How does a small protein hold on to a surface that mixes negative charge with greasy patches? Carboxylates need polar partners to make up for the water they lose, while the hydrocarbon between them needs close-fitting cover. This is the problem posed by a cupin domain-containing protein from Oceanospirillaceae.

Target sequence: MTTVLRLTETPATDLVPADGASAGNPMEGVSELFESDQHSAFAGSWYCSQGQITVEDYPFDEVCFITEGKVGITDLDSGVEEIFTAGQAFICRKGTNLLWTVYEDTRKYYVGMPAK

Starting binder, 94 residues: MSEKEFPKVLKLSGAANQPYIISLLRRLVRVDLDVKARLEKLSENVYVARFETSKGDELLIFYEKKENAEAHFERLKKAVEKLIKRVEEEREEQ

Folding the sequences together gives this model.
């Protein structure tokens, strides 16, 4: 039983066109690496190339830790964008309508926290 | 989350948050390792990636573009295969 689980980056070989793309041709990949038996939560890594992706009705609170690149998160209801680069983190709240502007190839680790 | 927390049938867009889609596949696999996967064209511009267990639990993912449906389906199939293997290994360690 592993007591310390390493989170590893998504390989570049597993990318597919983002289906929610609203500009450009962003290629997207996900590696889910952990699930918590105690806390309805999961964790993994994500990669996306340059472009824009719209995600409506965000399905859960998600903590995102940017390790590489630059992404803007626009709340489509207010129009306000916040920009994050490597070393920065943010939370996408459940139920929001968000535009992800991927300004350059971007990588993150994430923790998803579904509602109880 | 226990096996009993997967809804019987869940439908979503392929444009949904990708980590969420993967997490739902994991929950499905934990319900039943016998997961069957198929890609169906329901009508012009409507494609469904269907993942179902022998117990009748289903995850349906809808796409409008054929090329997206095909690419995502293949990636998700591979993800399911990896998830099944991981769950089998976990159960052998019990």
């Amino acid at each position: 039983m592993t007591t310390v689980l390493r989170l590893t980056e998504t390989p570049a070989t597993d990318l597919v066109p983002a289906d929610g793309a609203s500009a450009g041709n962003p290629m997207e990949g996900v590696s889910e690496l952990f699930e918590s038996d105690q806390h309805s939560a999961f964790a993994g890594s994500w990669y996306c190339s340059q472009g824009q992706i719209t995600v409506e009705d965000y399905p859960f609170d998600e903590v995102c830790f940017i390790t590489e690149g630059k992404v803007g998160i626009t709340d489509l209801d207010s129009g306000v964008e916040e920009i994050f680069t490597a070393g920065q983190a943010f939370i996408c709240r459940k139920g929001t309508n968000l535009l992800w502007t991927v300004y350059e190839d971007t990588r993150k680790y994430y923790v998803g926290m579904p509602a109880k | 989350m226990s096996e009993k927390e997967f809804p019987k049938v869940l439908k979503l867009s392929g444009a949904a948050n990708q980590p969420y889609i993967i997490s739902l596949l994991r929950r499905l696999v934990r319900v039943d390792l016998d997961v069957k996967a198929r890609l169906e064209k329901l009508s012009e511009n409507v494609y469904v990636a269907r993942f179902e267990t022998s117990k009748g639990d289903e995850l349906l993912i809808f796409y409008e573009k054929k090329e997206n449906a095909e690419a995502h389906f293949e990636r998700l199939k591979k993800a399911v295969e990896k998830l099944i293997k991981r769950v089998e290994e976990e159960r052998e360690e019990q």

Nothing here is measured: every structure and outcome is a computed prediction.

The binder's first helix lies across target strand residues including Val30, Glu32, Glu35 and Phe42, while its second helix meets the target loop from Val16 to Asp19. All mutations are in the binder. Each variant is built on, and compared with, the current lead, which at first is the starting design.

## Position 27

How does predicted affinity change with Arg27Gln?

Result: It falls. In the first helix, Arg27 only grazes target Ser40 and Pro114, and glutamine only grazes target Glu35. These faint contacts explain little, though losing positive charge near an acidic surface may matter.

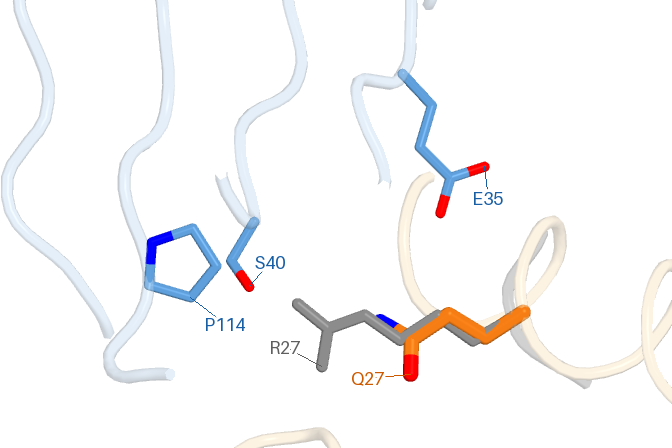
Arg27Gln near target Glu35, Ser40 and Pro114, with the old side chain gray, the new one orange and target residues blue. Only one of the repeated predictions is pictured each time, with dashes for its possible hydrogen bonds; the discussion ignores those that don't recur across predictions.

## Position 20

Suppose we swap in Tyr20Val. Would that be an upgrade for binding?

Result: No, a large predicted downgrade. Tyr20, in the first helix, rests against target Pro59 and Phe60; with valine, no reliable bound arrangement emerges. A short, branched side chain probably cannot cover this patch as a broad ring does.

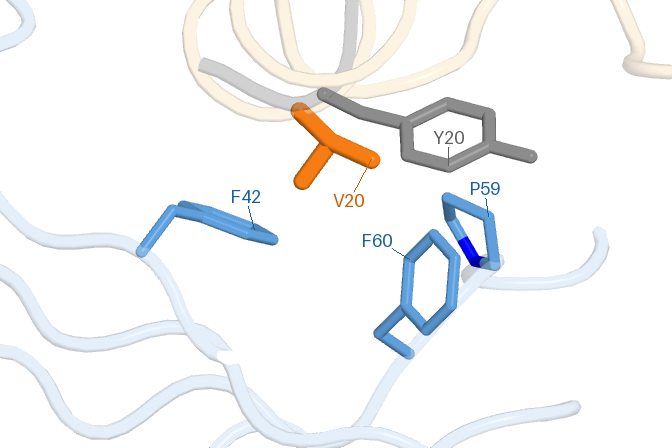
Tyr20Val with target Phe42, Pro59 and Phe60.

## Positions 9, 26 and 27

Verdict on Val9Thr, Arg26Asp and Arg27Glu together?

Result: Strongly detrimental in the prediction, with no dependable complex. Val9 lies in a strand away from steady contact, whereas Arg26 forms a salt bridge with target Glu35. Placing acids at 26 and 27 plausibly repels that glutamate, but no mutation is isolated.

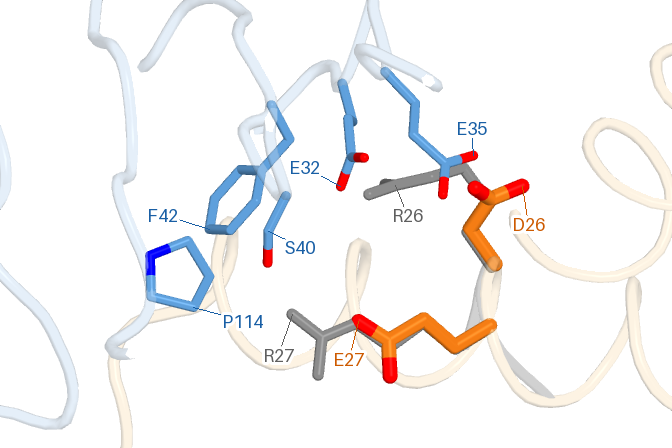
Arg26Asp and Arg27Glu laid onto the earlier pose, near target Glu32, Glu35 and Phe42.

## Positions 26, 30 and 68

Is binding better or worse with Arg26Thr, Arg30Gln and Asn68Gln?

Result: Much worse, the prediction suggests, and the binder's placement becomes uncertain. Both arginines pair with target Glu35 in the lead, and Asn68, in the second helix, hydrogen-bonds to target Asp19. Neutralizing the arginines or lengthening the amide could each contribute.

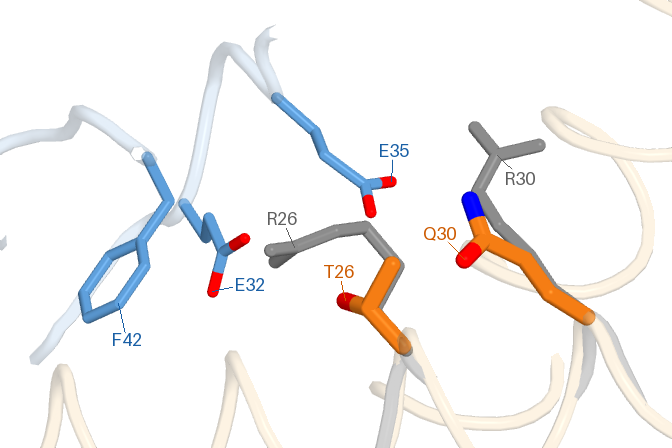
Arg26Thr and Arg30Gln laid onto the earlier pose, near target Glu32, Glu35 and Phe42.

## Positions 1, 26 and 68

With Met1Ser, Arg26Asn and Asn68Tyr, does the binder become less sticky?

Result: Yes, it is predicted to be far less sticky, with no trustworthy pose. Met1 only brushes target Ser40. The other mutations remove the charge paired with target Glu35 and replace the compact partner of target Asp19 with a bulky ring. This variant cannot separate their effects.

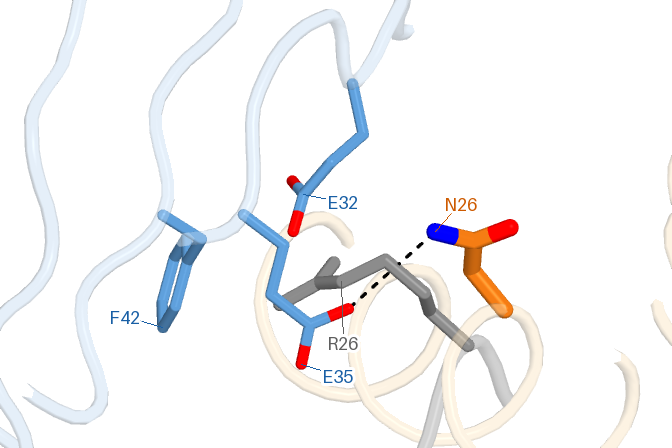
Arg26Asn with target Glu32, Glu35 and Phe42.

## Position 18

What does Gln18Leu do to predicted affinity?

Result: It rises. Gln18, in the first helix, lies against target Glu28; leucine keeps that contact and adds target Val30, a natural partner for hydrocarbon. Binder Ala71 also gains contact with target Pro17, and binder Arg75 hydrogen-bonds to the target's Val30 backbone. This variant becomes the current lead.

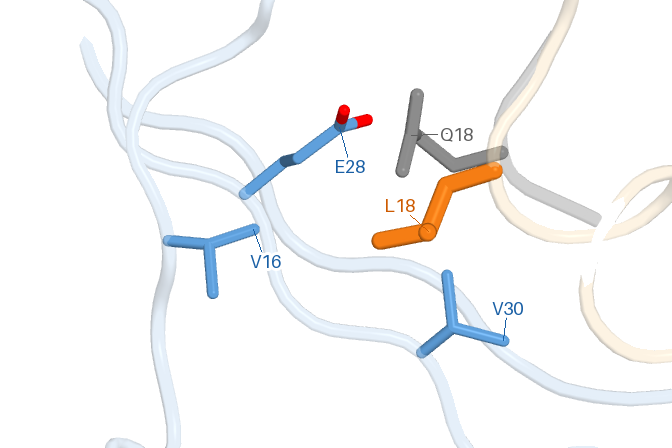
Gln18Leu with target Val16, Glu28 and Val30.

## Position 26

Suppose Arg26Asn goes in alone. Is that an upgrade?

Result: Yes, a predicted upgrade, and it is carried forward. Asparagine gives up the salt bridge but still rests on target Glu35, while binder Ala15 and Pro19 gain packing against target Asp19 and Trp46, respectively. The binder may simply settle better. Suspicion for the earlier failure shifts toward Met1Ser or Asn68Tyr, although that variant also lacked Leu18.

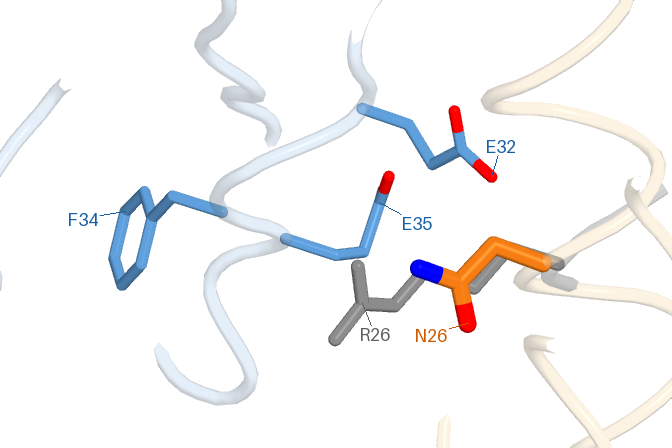
Arg26Asn with target Glu32, Phe34 and Glu35.

## Positions 18, 68 and 86

Verdict on Leu18Ile, Asn68Thr and Arg86Lys?

Result: Predicted to be highly detrimental, with no convincing bound structure. In the lead, Leu18 covers target Glu28 and Val30, Asn68 engages target Pro17 and Asp19, and Arg86 hydrogen-bonds to the target's Glu32 backbone. The swaps look mild, yet each alters shape or reach at a contact, and any could be responsible.

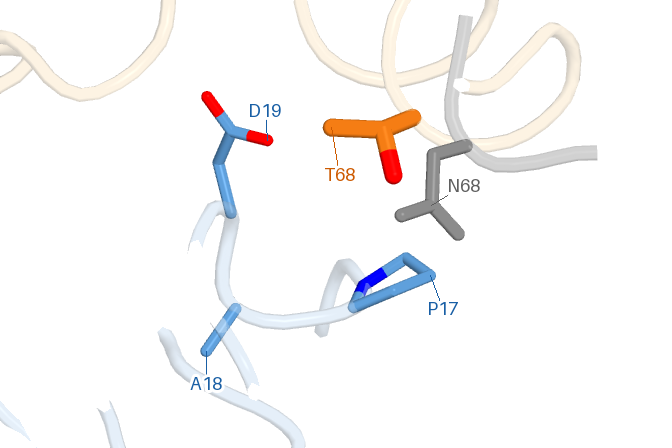
Asn68Thr with target Pro17, Ala18 and Asp19.

## Position 26 again

Does binding get worse or better with Asn26Lys?

Result: Much worse, by the prediction. Where asparagine nestles against target Glu35, lysine merely skims it and target Leu33. Despite new contacts from binder Ala16 and Arg27, binder Asn17 loses target Tyr58 and Phe60, and binder Pro19 loses target Trp46. Fit appears to matter more here than positive charge.

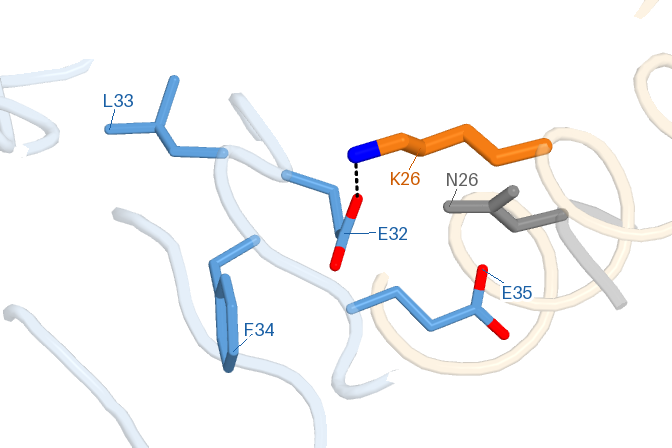
Asn26Lys with target Glu32, Leu33, Phe34 and Glu35.

## Position 15

Does Ala15Lys make the binder less sticky?

Result: No, it is predicted to be about equally sticky, so alanine stays. This loop residue touches target Asp19 and hydrogen-bonds to it through the backbone, which lysine can also do. Added contact with target Gly20 brings no evident benefit.

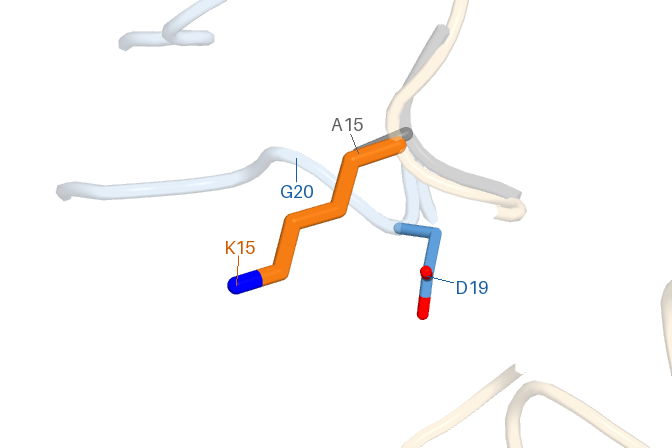
Ala15Lys with target Asp19 and Gly20.

## Position 14

Describe the change in predicted affinity from Gly14Lys.

Result: It falls. Glycine hardly reaches target Asp19, whereas lysine makes a salt bridge with target Glu56. However, binder Ala15 and Asn17 lose their hydrogen bonds to target Asp19 and Tyr58, and binder Pro19 leaves target Trp46. The loop may need glycine's flexibility, or the new pairing may pull it out of place.

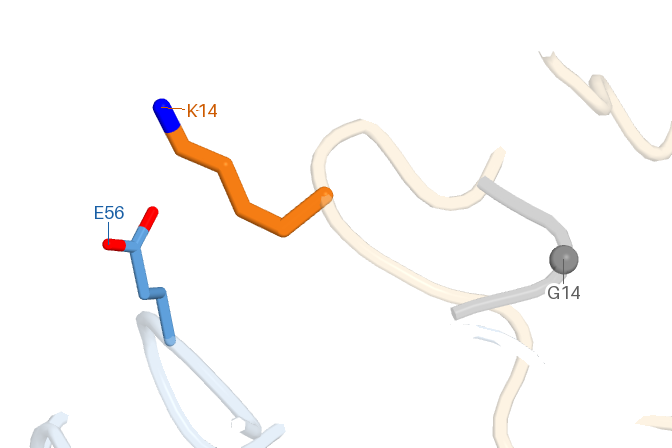
Gly14Lys with target Glu56, the old binder laid onto the new pose.

## Positions 4, 20 and 86

Would swapping in Lys4Ser, Tyr20Arg and Arg86Lys be an upgrade?

Result: No, a large predicted downgrade. Position 4 has no lasting contact either way. Arg20 keeps target Phe42 and Phe60 but trades Pro59 for Pro114, putting charge on a greasy patch. Lys86 loses the bond to the target's Glu32 backbone, and binder Asn17 its bond to target Tyr58. The blame cannot be apportioned.

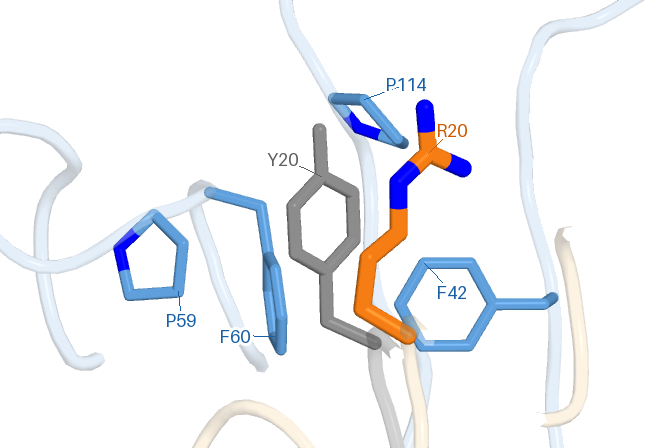
Tyr20Arg with target Phe42, Pro59, Phe60 and Pro114.

## Position 71

Verdict on Ala71Ser?

Result: Neutral in the prediction, and alanine is kept. Ala71, in the second helix, fits against target Val16 and Pro17, which the more polar serine only grazes. A new hydrogen bond from binder Asn26 to target Glu35 may offset the looser packing.

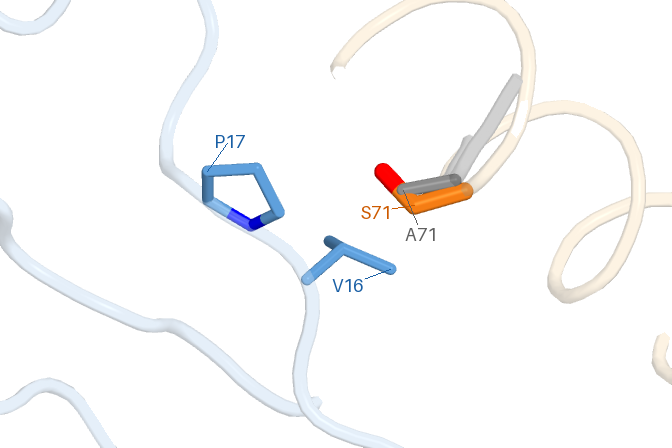
Ala71Ser with target Val16 and Pro17.

## Position 86

Is binding better or worse with Arg86His?

Result: Worse, most likely, going by the prediction. Arginine reaches from the second helix to hydrogen-bond with the target's Glu32 backbone. Histidine makes no persistent contact, probably because it is too short.

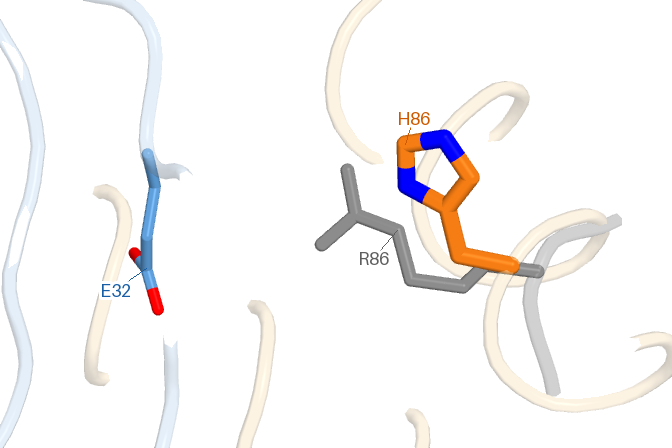
Arg86His with target Glu32.

## Position 72

With His72Phe, does the binder become less sticky?

Result: Yes, far less in the prediction, which yields no reliable complex. His72, in the second helix, leans on target Val16 and hydrogen-bonds to the target's Pro17 backbone. Phenylalanine offers a ring but no hydrogen-bond donor, which likely leaves that backbone unsatisfied.

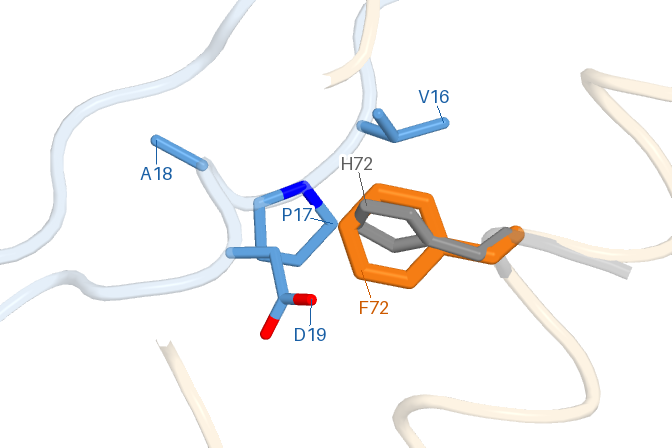
His72Phe with target Val16, Pro17, Ala18 and Asp19.

## Positions 1, 13 and 63

How does predicted affinity respond to Met1His, Ser13His and Tyr63His?

Result: It falls. Position 1 stays out of steady contact, and position 13 still just brushes target Asp19. Strand residue 63 exchanges packing on that aspartate for a hydrogen bond, while binder Glu64 comes close to it. Repulsion between these acids is one possible cause.

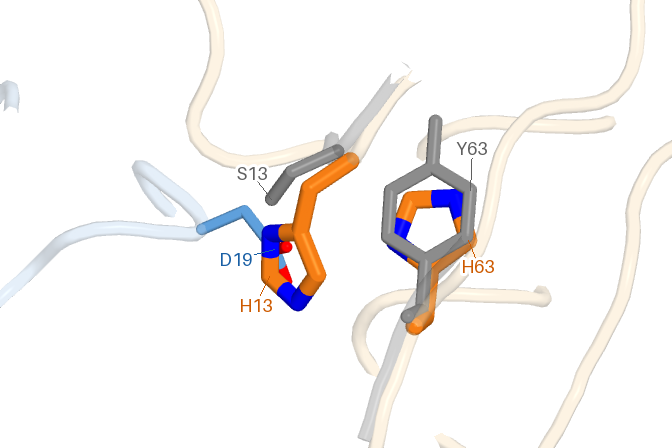
Tyr63His and Ser13His with target Asp19.

## Positions 22, 68 and 72

Suppose we introduce Ile22Val, Asn68Tyr and His72Gln. An upgrade?

Result: No, a steep predicted downgrade, with no credible pose. Valine shortens the side chain covering target Val30 and Glu32, while the other mutations replace the hydrogen-bond partners of target Asp19 and Pro17. Every variant altering Asn68 fares badly, but none changes it alone.

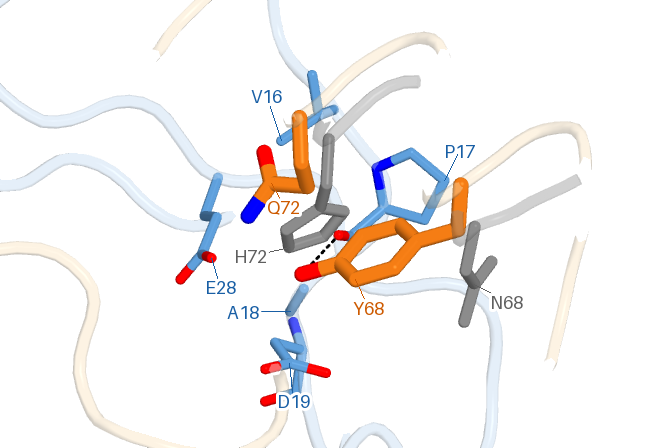
Asn68Tyr and His72Gln with target Val16, Pro17, Asp19 and Glu28.

## Positions 3, 23 and 83

Verdict on Glu3Leu, Ser23Tyr and Leu83Arg?

Result: Beneficial in the prediction, and all three join the current lead. Ser23 hydrogen-bonds to target Glu35 and touches Phe42; tyrosine spreads across both and reaches target Pro114. Position 83, previously out of steady contact, now forms a salt bridge with Glu35, while position 3 remains uninvolved. Broader cover and charge pairing may together outweigh lost contacts from binder Pro19, Asn26 and Arg86, though no mutation earns sole credit.

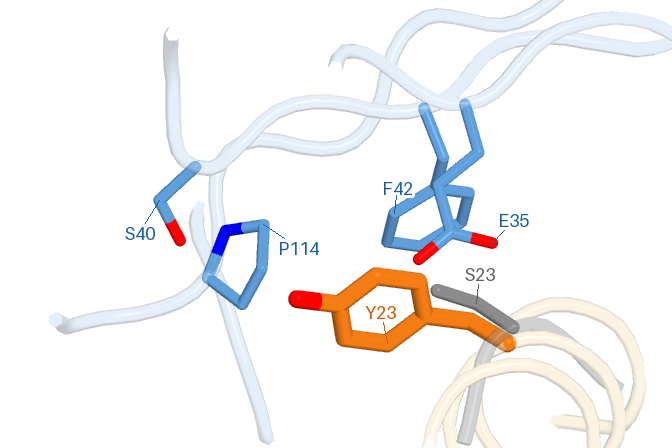
Ser23Tyr with target Glu35, Ser40, Phe42 and Pro114.

## Position 15 again

On this lead, does Ala15Lys make binding worse or better?

Result: Most likely neither, according to the prediction. Lysine again preserves the backbone bond and packing with target Asp19 and adds target Gly20, without forming a salt bridge. Alanine stays.

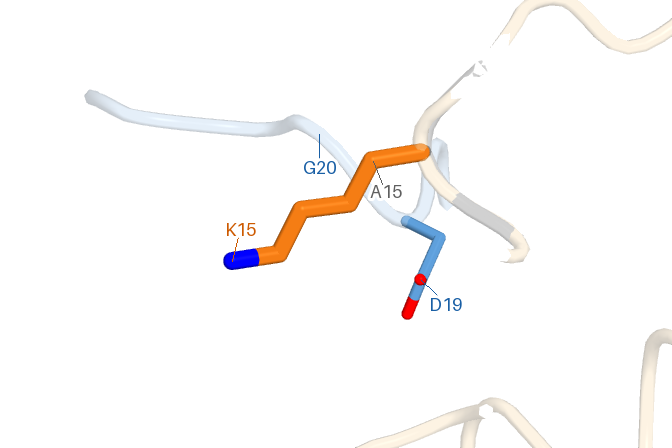
Ala15Lys with target Asp19 and Gly20.

## What the target wants

The best design overall carries Glu3Leu, Gln18Leu, Ser23Tyr, Arg26Asn and Leu83Arg. It has a confidently modelled interface and is predicted to bind far better than the start.

Final binder: MSLKEFPKVLKLSGAANLPYIIYLLNRLVRVDLDVKARLEKLSENVYVARFETSKGDELLIFYEKKENAEAHFERLKKAVEKRIKRVEEEREEQ

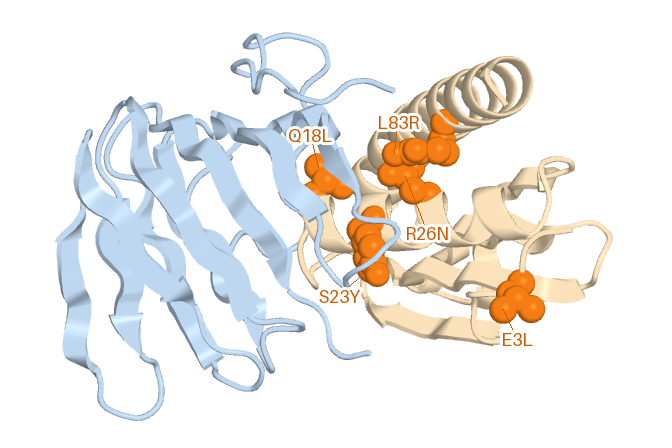
The whole final complex, target pale blue and binder pale orange, with side chains that differ from the start as orange spheres.

The predictions favor nonpolar cover from the binder's first helix: Leu18, Pro19 and Ile22 around target Val30, and the ring of Tyr20 over target Phe42, Pro59 and Phe60. Tyr23 extends that cover to target Pro114, though it is tested only alongside other mutations.

They also favor well-placed polar groups. Binder Asn17 hydrogen-bonds to target Tyr58, Asn68 and the Ala15 backbone to target Asp19, and His72 and Arg75 to the target backbone. Asparagine is the best residue tried at 26, where it finally bonds to target Glu32. Around these, binder Arg27 and Arg83 pair with target Glu35, Arg30 with target Asp37, and Lys78 with target Asp14. Binder position 15 tolerates lysine, and position 71 serine.

The predictions argue against shrinking Tyr20, removing the hydrogen-bond donor at 72, neutralizing Arg27 and, less directly, bringing acids near the target's own. Nor is added positive charge enough: lysine at 14 or 26 lowers predicted affinity, apparently by disturbing the fit around it.